User: Which surface does this 78-residue minibinder cover on the SnoaL-like domain-containing protein from Pararhodobacter?

Target: MPDTPTPELPPLIGTFVGAMHRGDVAAMLACLAPDIHLTRIDDGQVTAEARGLSAVAALIGHEMQAPTRRGWELREIRSAGETTLVEIAVVEHPGPGIERRSRGAVSFRLRPDGLIQRLVEEV

Starting binder: RARRRFRERVRDLFRLFRRFFEYFDDDLADEIFEIFVRLARAGSDSDDADELFDEFAEVLAGSGGFRRFLRAFRRLLR

This is the structural model for those sequences.
Amino acid sequence: MPDTPTPELPPLIGTFVGAMHRGDVAAMLACLAPDIHLTRIDDGQVTAEARGLSAVAALIGHEMQAPTRRGWELREIRSAGETTLVEIAVVEHPGPGIERRSRGAVSFRLRPDGLIQRLVEEV
Amino acid sequence: RARRRFRERVRDLFRLFRRFFEYFDDDLADEIFEIFVRLARAGSDSDDADELFDEFAEVLAGSGGFRRFLRAFRRLLR
């Protein structure tokens, strides 16, 4: 066991990531606040943004239909106030036997009830 | 002499911020993070991007306790 405590993954973040890996869009949405604001940044540029459950559902649903769906391997978890920063490896499979890995992070801002209110993925 | 591309500078700022995230107090960390998103949204070297970098520098200068981050940040601005 580590000598220094590592911040634990907040429960609804864990649920959200598990649902994402299963492709369970409804379970992912259940982790989000009604006023969720989601931003994706690739290589220093905003590539996707959605506000509210309806827009986020459309974005996530579209992404789950893509042939190269993205997965997150969680690395380090850090916390400051209401924000949890999770360093990740983004894993994609663009073709048979081909795996692409990128370093990134996801920032989750939580409401007091644990629902995710702000989500920013940077890769 | 070639200058670094704007997107590389924004990416490097994100990575620097991630390395020092735990040393910011709660409200400062949230504010800095949203400035990064605004920089990423700006997307290019422009007067608007320069204003965002100046805002970022002012927020960092007001923080007090993050001298290593400020030093690294100033190197990235050069």
């Amino acid at each position: 066991m580590p000598d220094t405590p590592t911040p634990e993954l907040p429960p609804l973040i864990g649920t959200f990531v598990g649902a994402m890996h299963r492709g369970d869009v409804a379970a992912m949405l259940a982790c989000l606040a009604p006023d969720i604001h989601l931003t994706r940044i690739d290589d220093g540029q905003v590539t996707a943004e959605a506000r509210g459950l309806s827009a986020v559902a459309a974005l996530i649903g579209h992404e789950m239909q893509a042939p190269t769906r993205r997965g997150w391997e969680l690395r380090e978890i850090r916390s400051a106030g209401e924000t949890t920063l999770v360093e990740i490896a983004v894993v994609e499979h663009p073709g048979p036997g081909i795996e692409r890995r990128s370093r990134g992070a996801v920032s989750f801002r939580l409401r007091p009830d644990g629902l995710i209110q702000r989500l920013v993925e940077e890769v | 002499r070639a200058r670094r591309r704007f997107r590389e500078r924004v990416r490097d700022l994100f990575r620097l911020f991630r390395r020092f995230f735990e040393y910011f107090d709660d409200d400062l960390a949230d504010e800095i993070f949203e400035i990064f998103v605004r920089l990423a949204r700006a997307g290019s070297d422009s007067d608007d991007a320069d204003e965002l970098f100046d805002e970022f520098a002012e927020v960092l200068a007001g923080s007090g306790g993050f001298r290593r981050f400020l030093r690294a940040f100033r190197r990235l601005l050069r």

Reply: The site is mostly strands, mixing hydrophobic and charged side chains. All structures and binding effects here are computed, not measured. Each design mutates the best binder so far, the incumbent.

User: The starting binder has no reliable pose to read contacts from. Do F14M, D26N, F33N and A40V make it stickier?

Reply: No, it is predicted to be about equally sticky. The pose stays uncertain, and the start remains the incumbent.

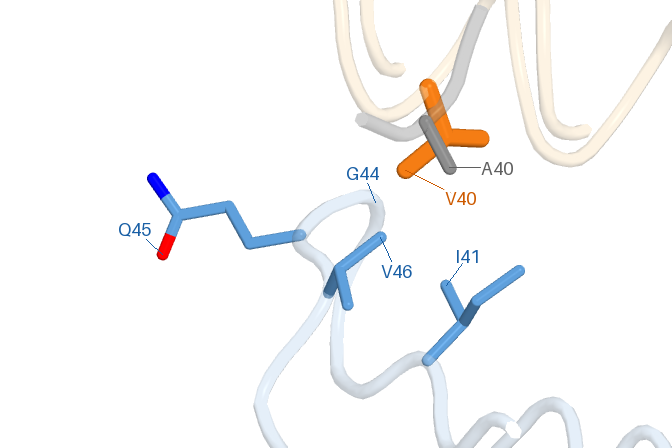
A40V by target Ile41 and Val46, with the old side chain gray, the new orange and target residues blue. Only one of the repeated predictions is pictured each time, with dashes for its possible hydrogen bonds; some don't hold up in repeat predictions, and the text doesn't count them.

User: If we make F24Y, E34W and V37I, do we lose affinity?

Reply: Yes, predicted affinity falls. Without a dependable pose, contacts cannot say why.

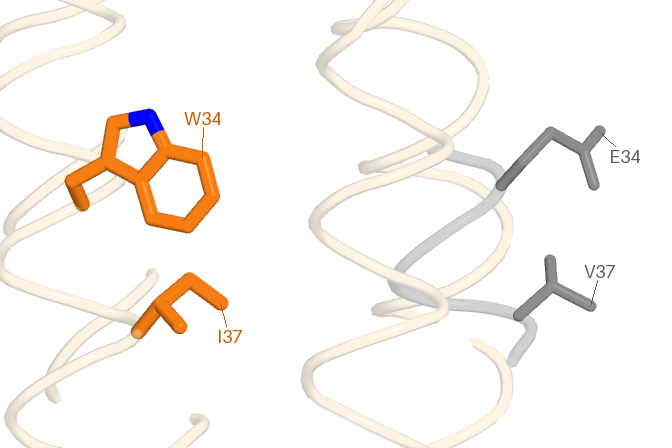
E34W and V37I, with the old binder overlaid on the new pose.

User: Does a design with D27A and D30I lose or gain affinity?

Reply: It gains greatly in predicted affinity and becomes the incumbent. A pose emerges, with binder Ile30 against target Ser79, Ala80, Thr83 and Leu85, while binder Ala27 grazes that alanine. Replacing a carboxylate with a hydrophobic group probably suits this uncharged patch, though neither mutation is isolated.

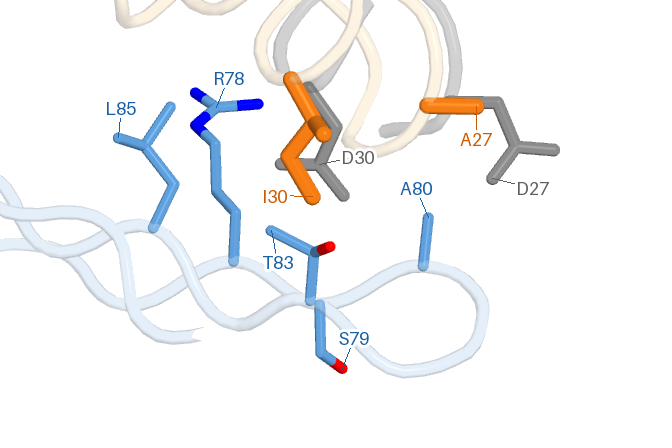
D30I and D27A by target Ser79, Ala80, Thr83 and Leu85, overlaid on the new pose.

User: Binder Arg18 meets target Arg103 and Gly104 and salt-bridges Glu122. Is R18K, with A27G and I30R at the Ala80 patch, expected to increase affinity?

Reply: No, a large decrease is expected. The pose becomes unreliable, perhaps because position 30 is charged again.

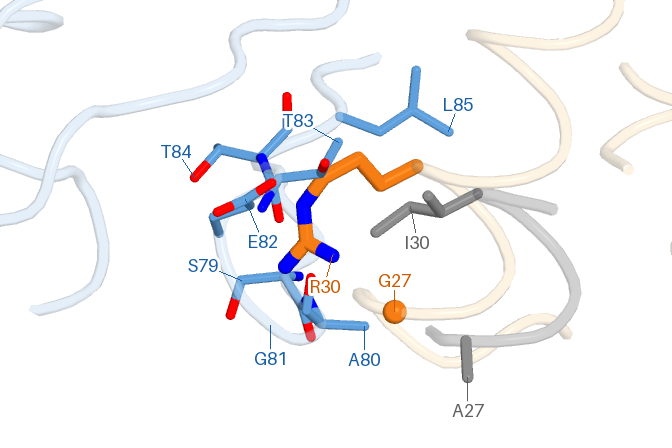
I30R and A27G in the earlier pose, by target Ala80, Thr83 and Leu85.

User: Binder Phe33 contacts target Leu85, Ala105, Ser107, Val120 and Glu122. Binder Asp25 and Ala29 graze target Arg78, the latter also Leu85. With D25A, A29G and F33D, would the binder hold more firmly?

Reply: No, far less firmly in the prediction, with no settled pose. Aspartate likely suits that largely hydrophobic patch poorly, and glycine may loosen the helix.

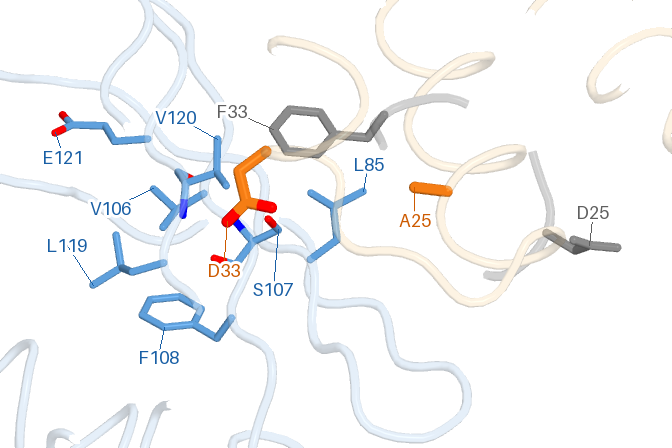
F33D and D25A in the earlier pose, with target Leu85, Ser107 and Val120.

User: Binder Asp25 brushes target Arg78, and binder Asp48 has no lasting contact. Do D25S and D48R leave binding intact?

Reply: Yes, predicted binding is essentially untouched, as are those contacts. The incumbent stays.

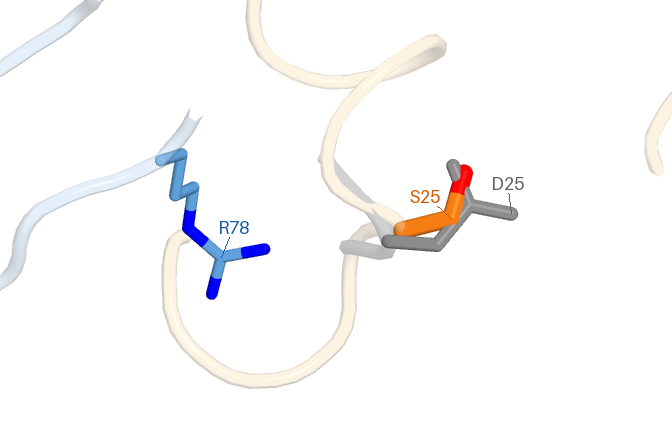
D25S beside target Arg78.

User: Do R1M, F21A, D50R and R68E make the binder stickier? Only its Phe21 makes steady contact, with target Glu76, Arg78, Leu85 and Glu87.

Reply: Yes, it is predicted to be stickier, and all four carry forward. Binder Ala21 keeps just a backbone hydrogen bond to target Arg78. The ring seems dispensable, but contacts do not explain the gain.

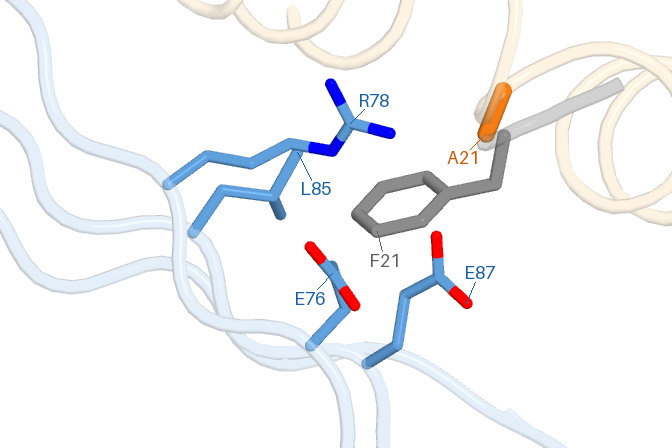
F21A by target Glu76, Arg78, Leu85 and Glu87.

User: Binder Arg18 and Arg41 pair with target Glu122 and Glu49 respectively, while binder Phe24 and Asp25 meet target Arg78. If we make R18E, F24Q, D25Q and R41Y, do we lose affinity?

Reply: Yes, predicted affinity falls sharply, leaving no trustworthy pose. Removing two salt bridges and facing target Glu122 with another acid may be responsible.

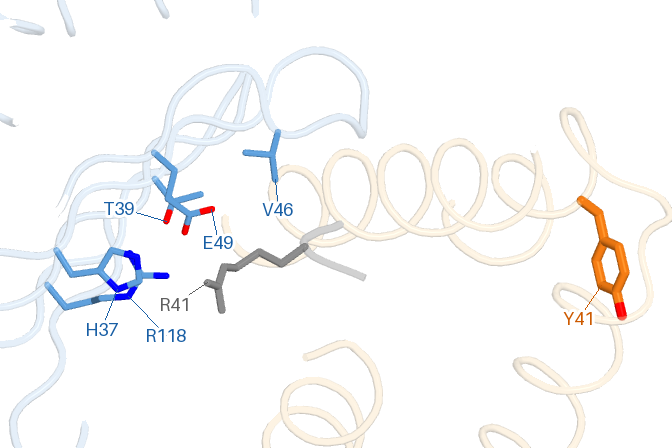
R41Y in the earlier pose, by target Val46, Glu49 and Arg118.

User: Do F17Y, A29K, V37I and R41Y lose or gain affinity? In order, the old residues touch target Leu85; Arg78; Ile41 and Val120; and Val46 and Glu49.

Reply: They lose predicted affinity. Binder Tyr41 hydrogen-bonds to target Thr39 and Glu49, but binder Tyr17 only skims target Leu85. Target Arg78 loses its backbone bonds to binder Ala21 and Phe24 and its salt bridge to binder Asp26, possibly repelled by the new lysine.

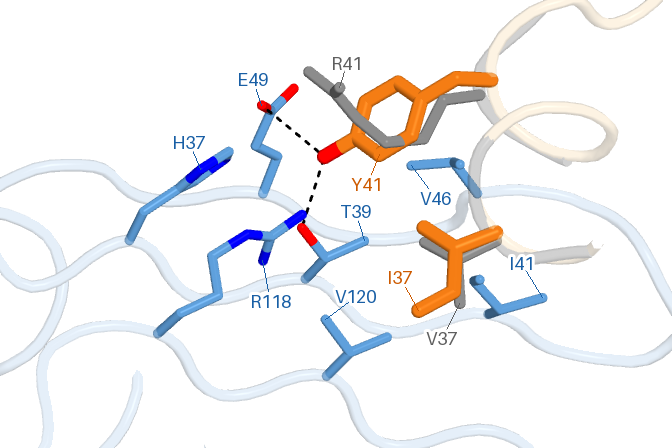
R41Y and V37I by target Thr39, Ile41, Glu49 and Val120.

User: Binder Phe33 spans the target patch around Ala105. Is F33V alone expected to increase affinity?

Reply: No, a large decrease is expected, with no reliable pose. Valine is hydrophobic, but probably too short to fill the space and less suited to a helix.

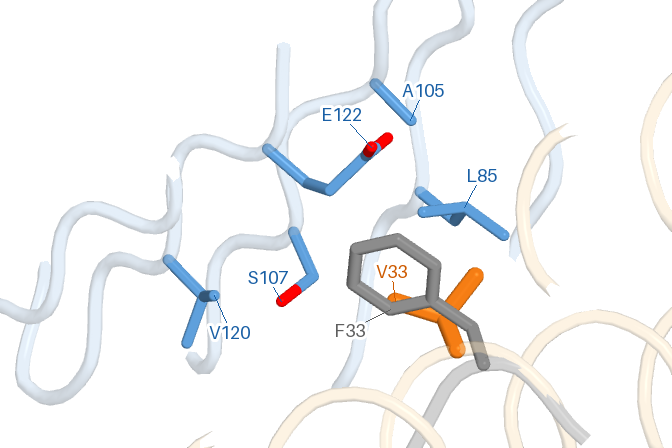
F33V in the earlier pose, by target Leu85, Ala105 and Val120.

User: Binder Arg11 touches target Asp43, and binder Phe14 rests on target Ile41 and Glu122. Would R11K and F14H give a firmer hold?

Reply: No, the modelled hold is weaker. The lysine salt-bridges Asp43 and the histidine hydrogen-bonds to Glu122, but contacts with target Ile41, Gly44 and Leu85 are lost. Polar bonds apparently fail to repay that packing.

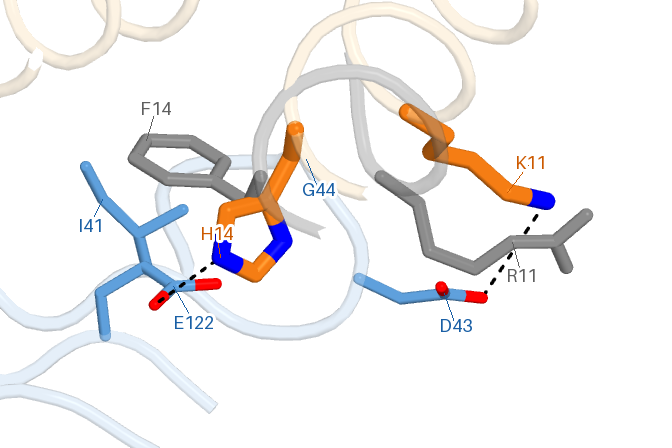
R11K and F14H by target Ile41, Asp43 and Glu122.

User: Binder Phe17 and Ala40 rest on target Leu85 and Ile41 respectively, and binder Glu34 grazes target Thr83. Do F17W, E34V and A40E leave binding intact?

Reply: No, they badly impair predicted binding. The tryptophan adds target Glu87 and Ala105, the glutamate bonds to target Val46's backbone, and binder Val34 loses touch. These contacts do not explain so large a drop.

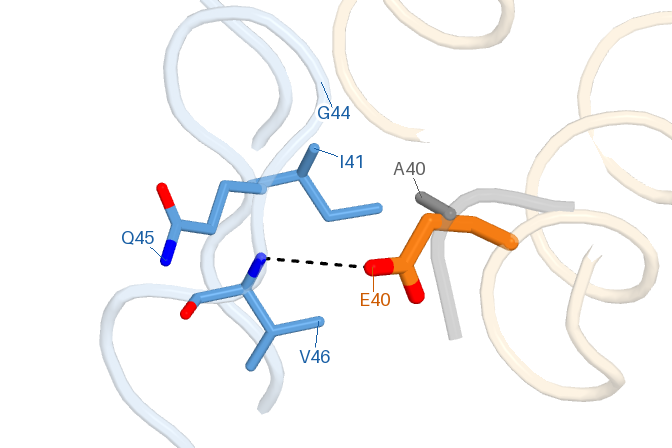
A40E by target Ile41 and Val46.

User: Binder Val10 touches target Gly44, binder Asp26 bonds to target Arg78 and Ser79, and binder Val37 meets target Ile41 and Val120. Do V10L, D26L and V37W make it stickier?

Reply: No, it is predicted to be far less sticky, without a clear pose. Lost polar bonds or crowding by tryptophan could each contribute.

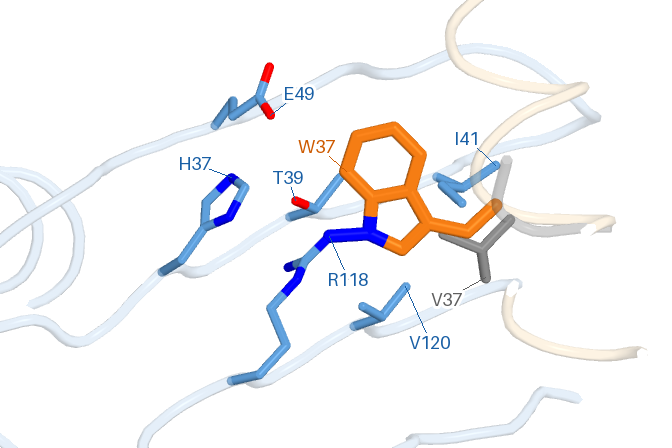
V37W by target Thr39, Ile41 and Val120.

User: Binder Leu77 makes no lasting target contact. If we make L77G, do we lose affinity?

Reply: No, we gain predicted affinity, making this the incumbent. The glycine makes no contact either. Binder Arg7 now reaches target Gly44, but the connection is unclear.

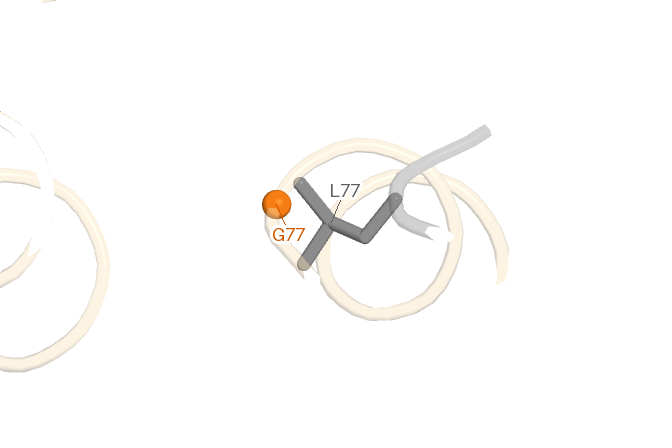
L77G, with no target residue close enough to draw.

User: Binder Arg11 meets target Asp43, and binder Phe14, Phe17 and Phe33 together cover target Ile41, Leu85 and Val120. Do R11K, F14Y, F17I and F33Y lose or gain affinity?

Reply: They lose a great deal of predicted affinity. Binder Tyr14 hydrogen-bonds to target Glu122 but leaves Ile41, binder Ile17 loses contact, and binder Tyr33 leaves target Val120. Binder Arg18 also loses its salt bridge, although Lys11 gains one. Again, polar bonds seem a poor trade for hydrophobic packing.

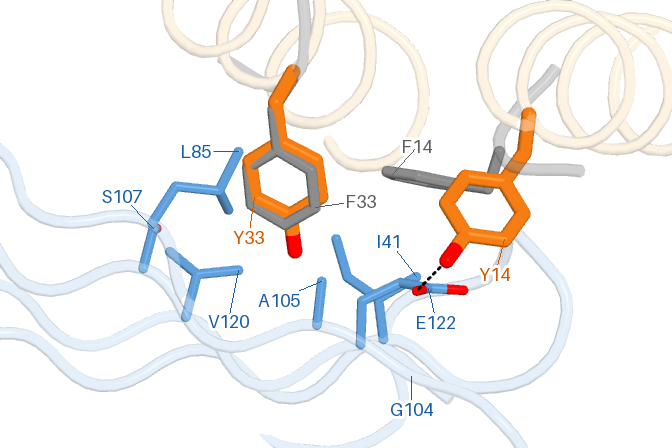
F33Y and F14Y by target Ile41, Val120 and Glu122.

User: Binder Asp25 skims target Arg78, and binder Arg38 has no steady partner. Are D25S and R38E expected to increase affinity?

Reply: No, little change is expected, and the incumbent stays. The new residues merely brush target Arg78 and Arg118, suggesting peripheral positions.

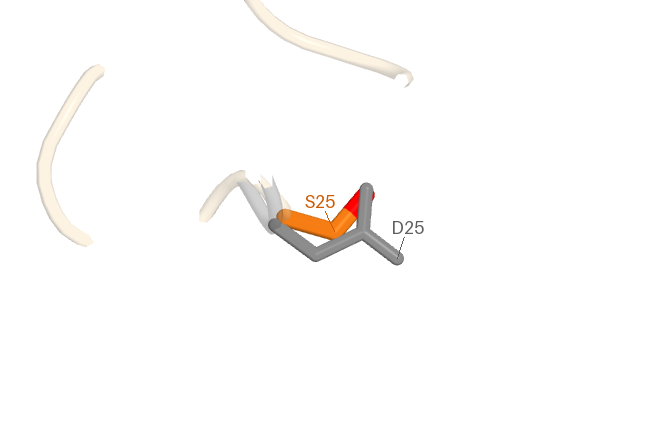
D25S, with no target residue drawn.

User: Binder Asp48, Ser63 and Arg75, in helices 3 and 4, lack steady target contacts. Would D48R, S63A and R75E give a firmer hold?

Reply: No, the computed hold is weaker. The replacements also lack contacts, so the interface offers no explanation.

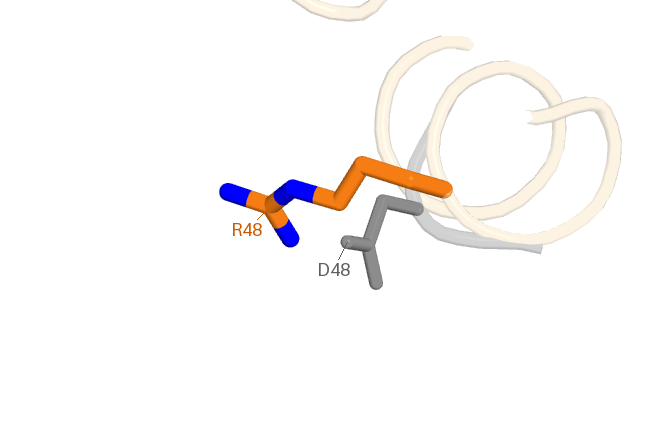
D48R, with no target residue nearby.

User: Binder Glu22 grazes target Arg78, while binder Glu51 and Phe53 lie off the interface. Do E22G, E51R and F53H leave binding intact?

Reply: Yes, and they improve predicted binding, so all three are kept. Their contacts are unchanged, leaving the gain unexplained.

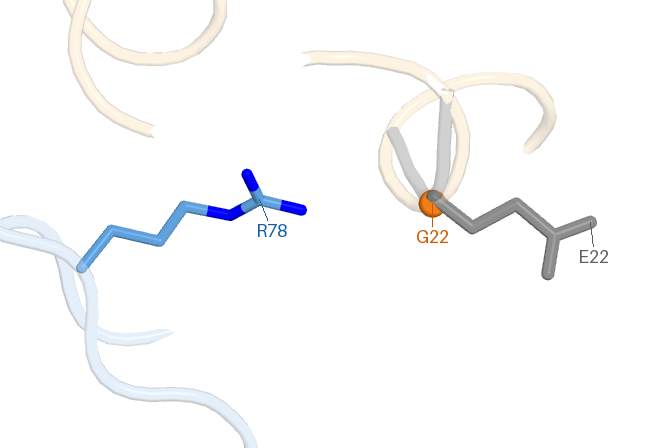
E22G beside target Arg78.

User: Which design is best overall, and what does this target want?

Reply: The best carries R1M, F21A, E22G, D27A, D30I, D50R, E51R, F53H, R68E and L77G, and is predicted to bind far better than the start.

Final binder: MARRRFRERVRDLFRLFRRFAGYFDDALAIEIFEIFVRLARAGSDSDDARRLHDEFAEVLAGSGGFREFLRAFRRLGR

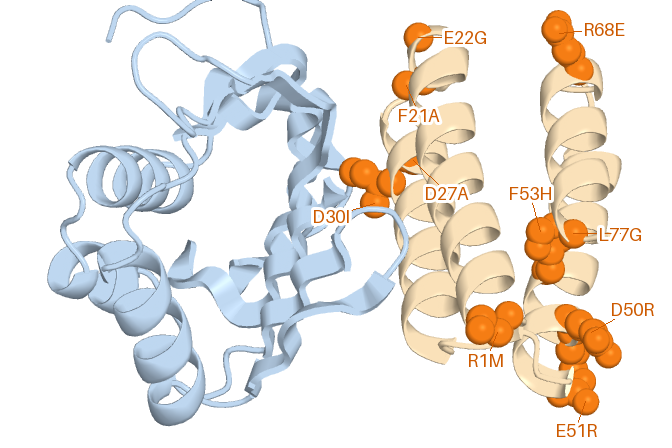
The final complex, with the target pale blue, the binder pale orange and mutated side chains as orange spheres.

The predictions favor a hydrophobic center on binder helices 1 and 2. Its Phe14, Phe17, Ile30, Phe33, Val37 and Ala40 cover the target surface around Ile41, Leu85 and Val120. Phenylalanine at 33 has the most direct support, since the others change only in groups.

Around that center, they favor complementary charges: binder Arg7, Arg18, Asp26 and Arg41 pair with target Asp43, Glu122, Arg78 and Glu49 respectively. Binder positions 21 and 24 add backbone bonds to target Arg78, and alanine suffices at 21.

They disfavor shrinking binder Phe33 and, more tentatively, charge at 30 or 33, polar rings at 14, much larger residues at 37 or 40, and lysine beside target Arg78. Mutations away from the interface also move predicted affinity in both directions, so they should not be assumed neutral.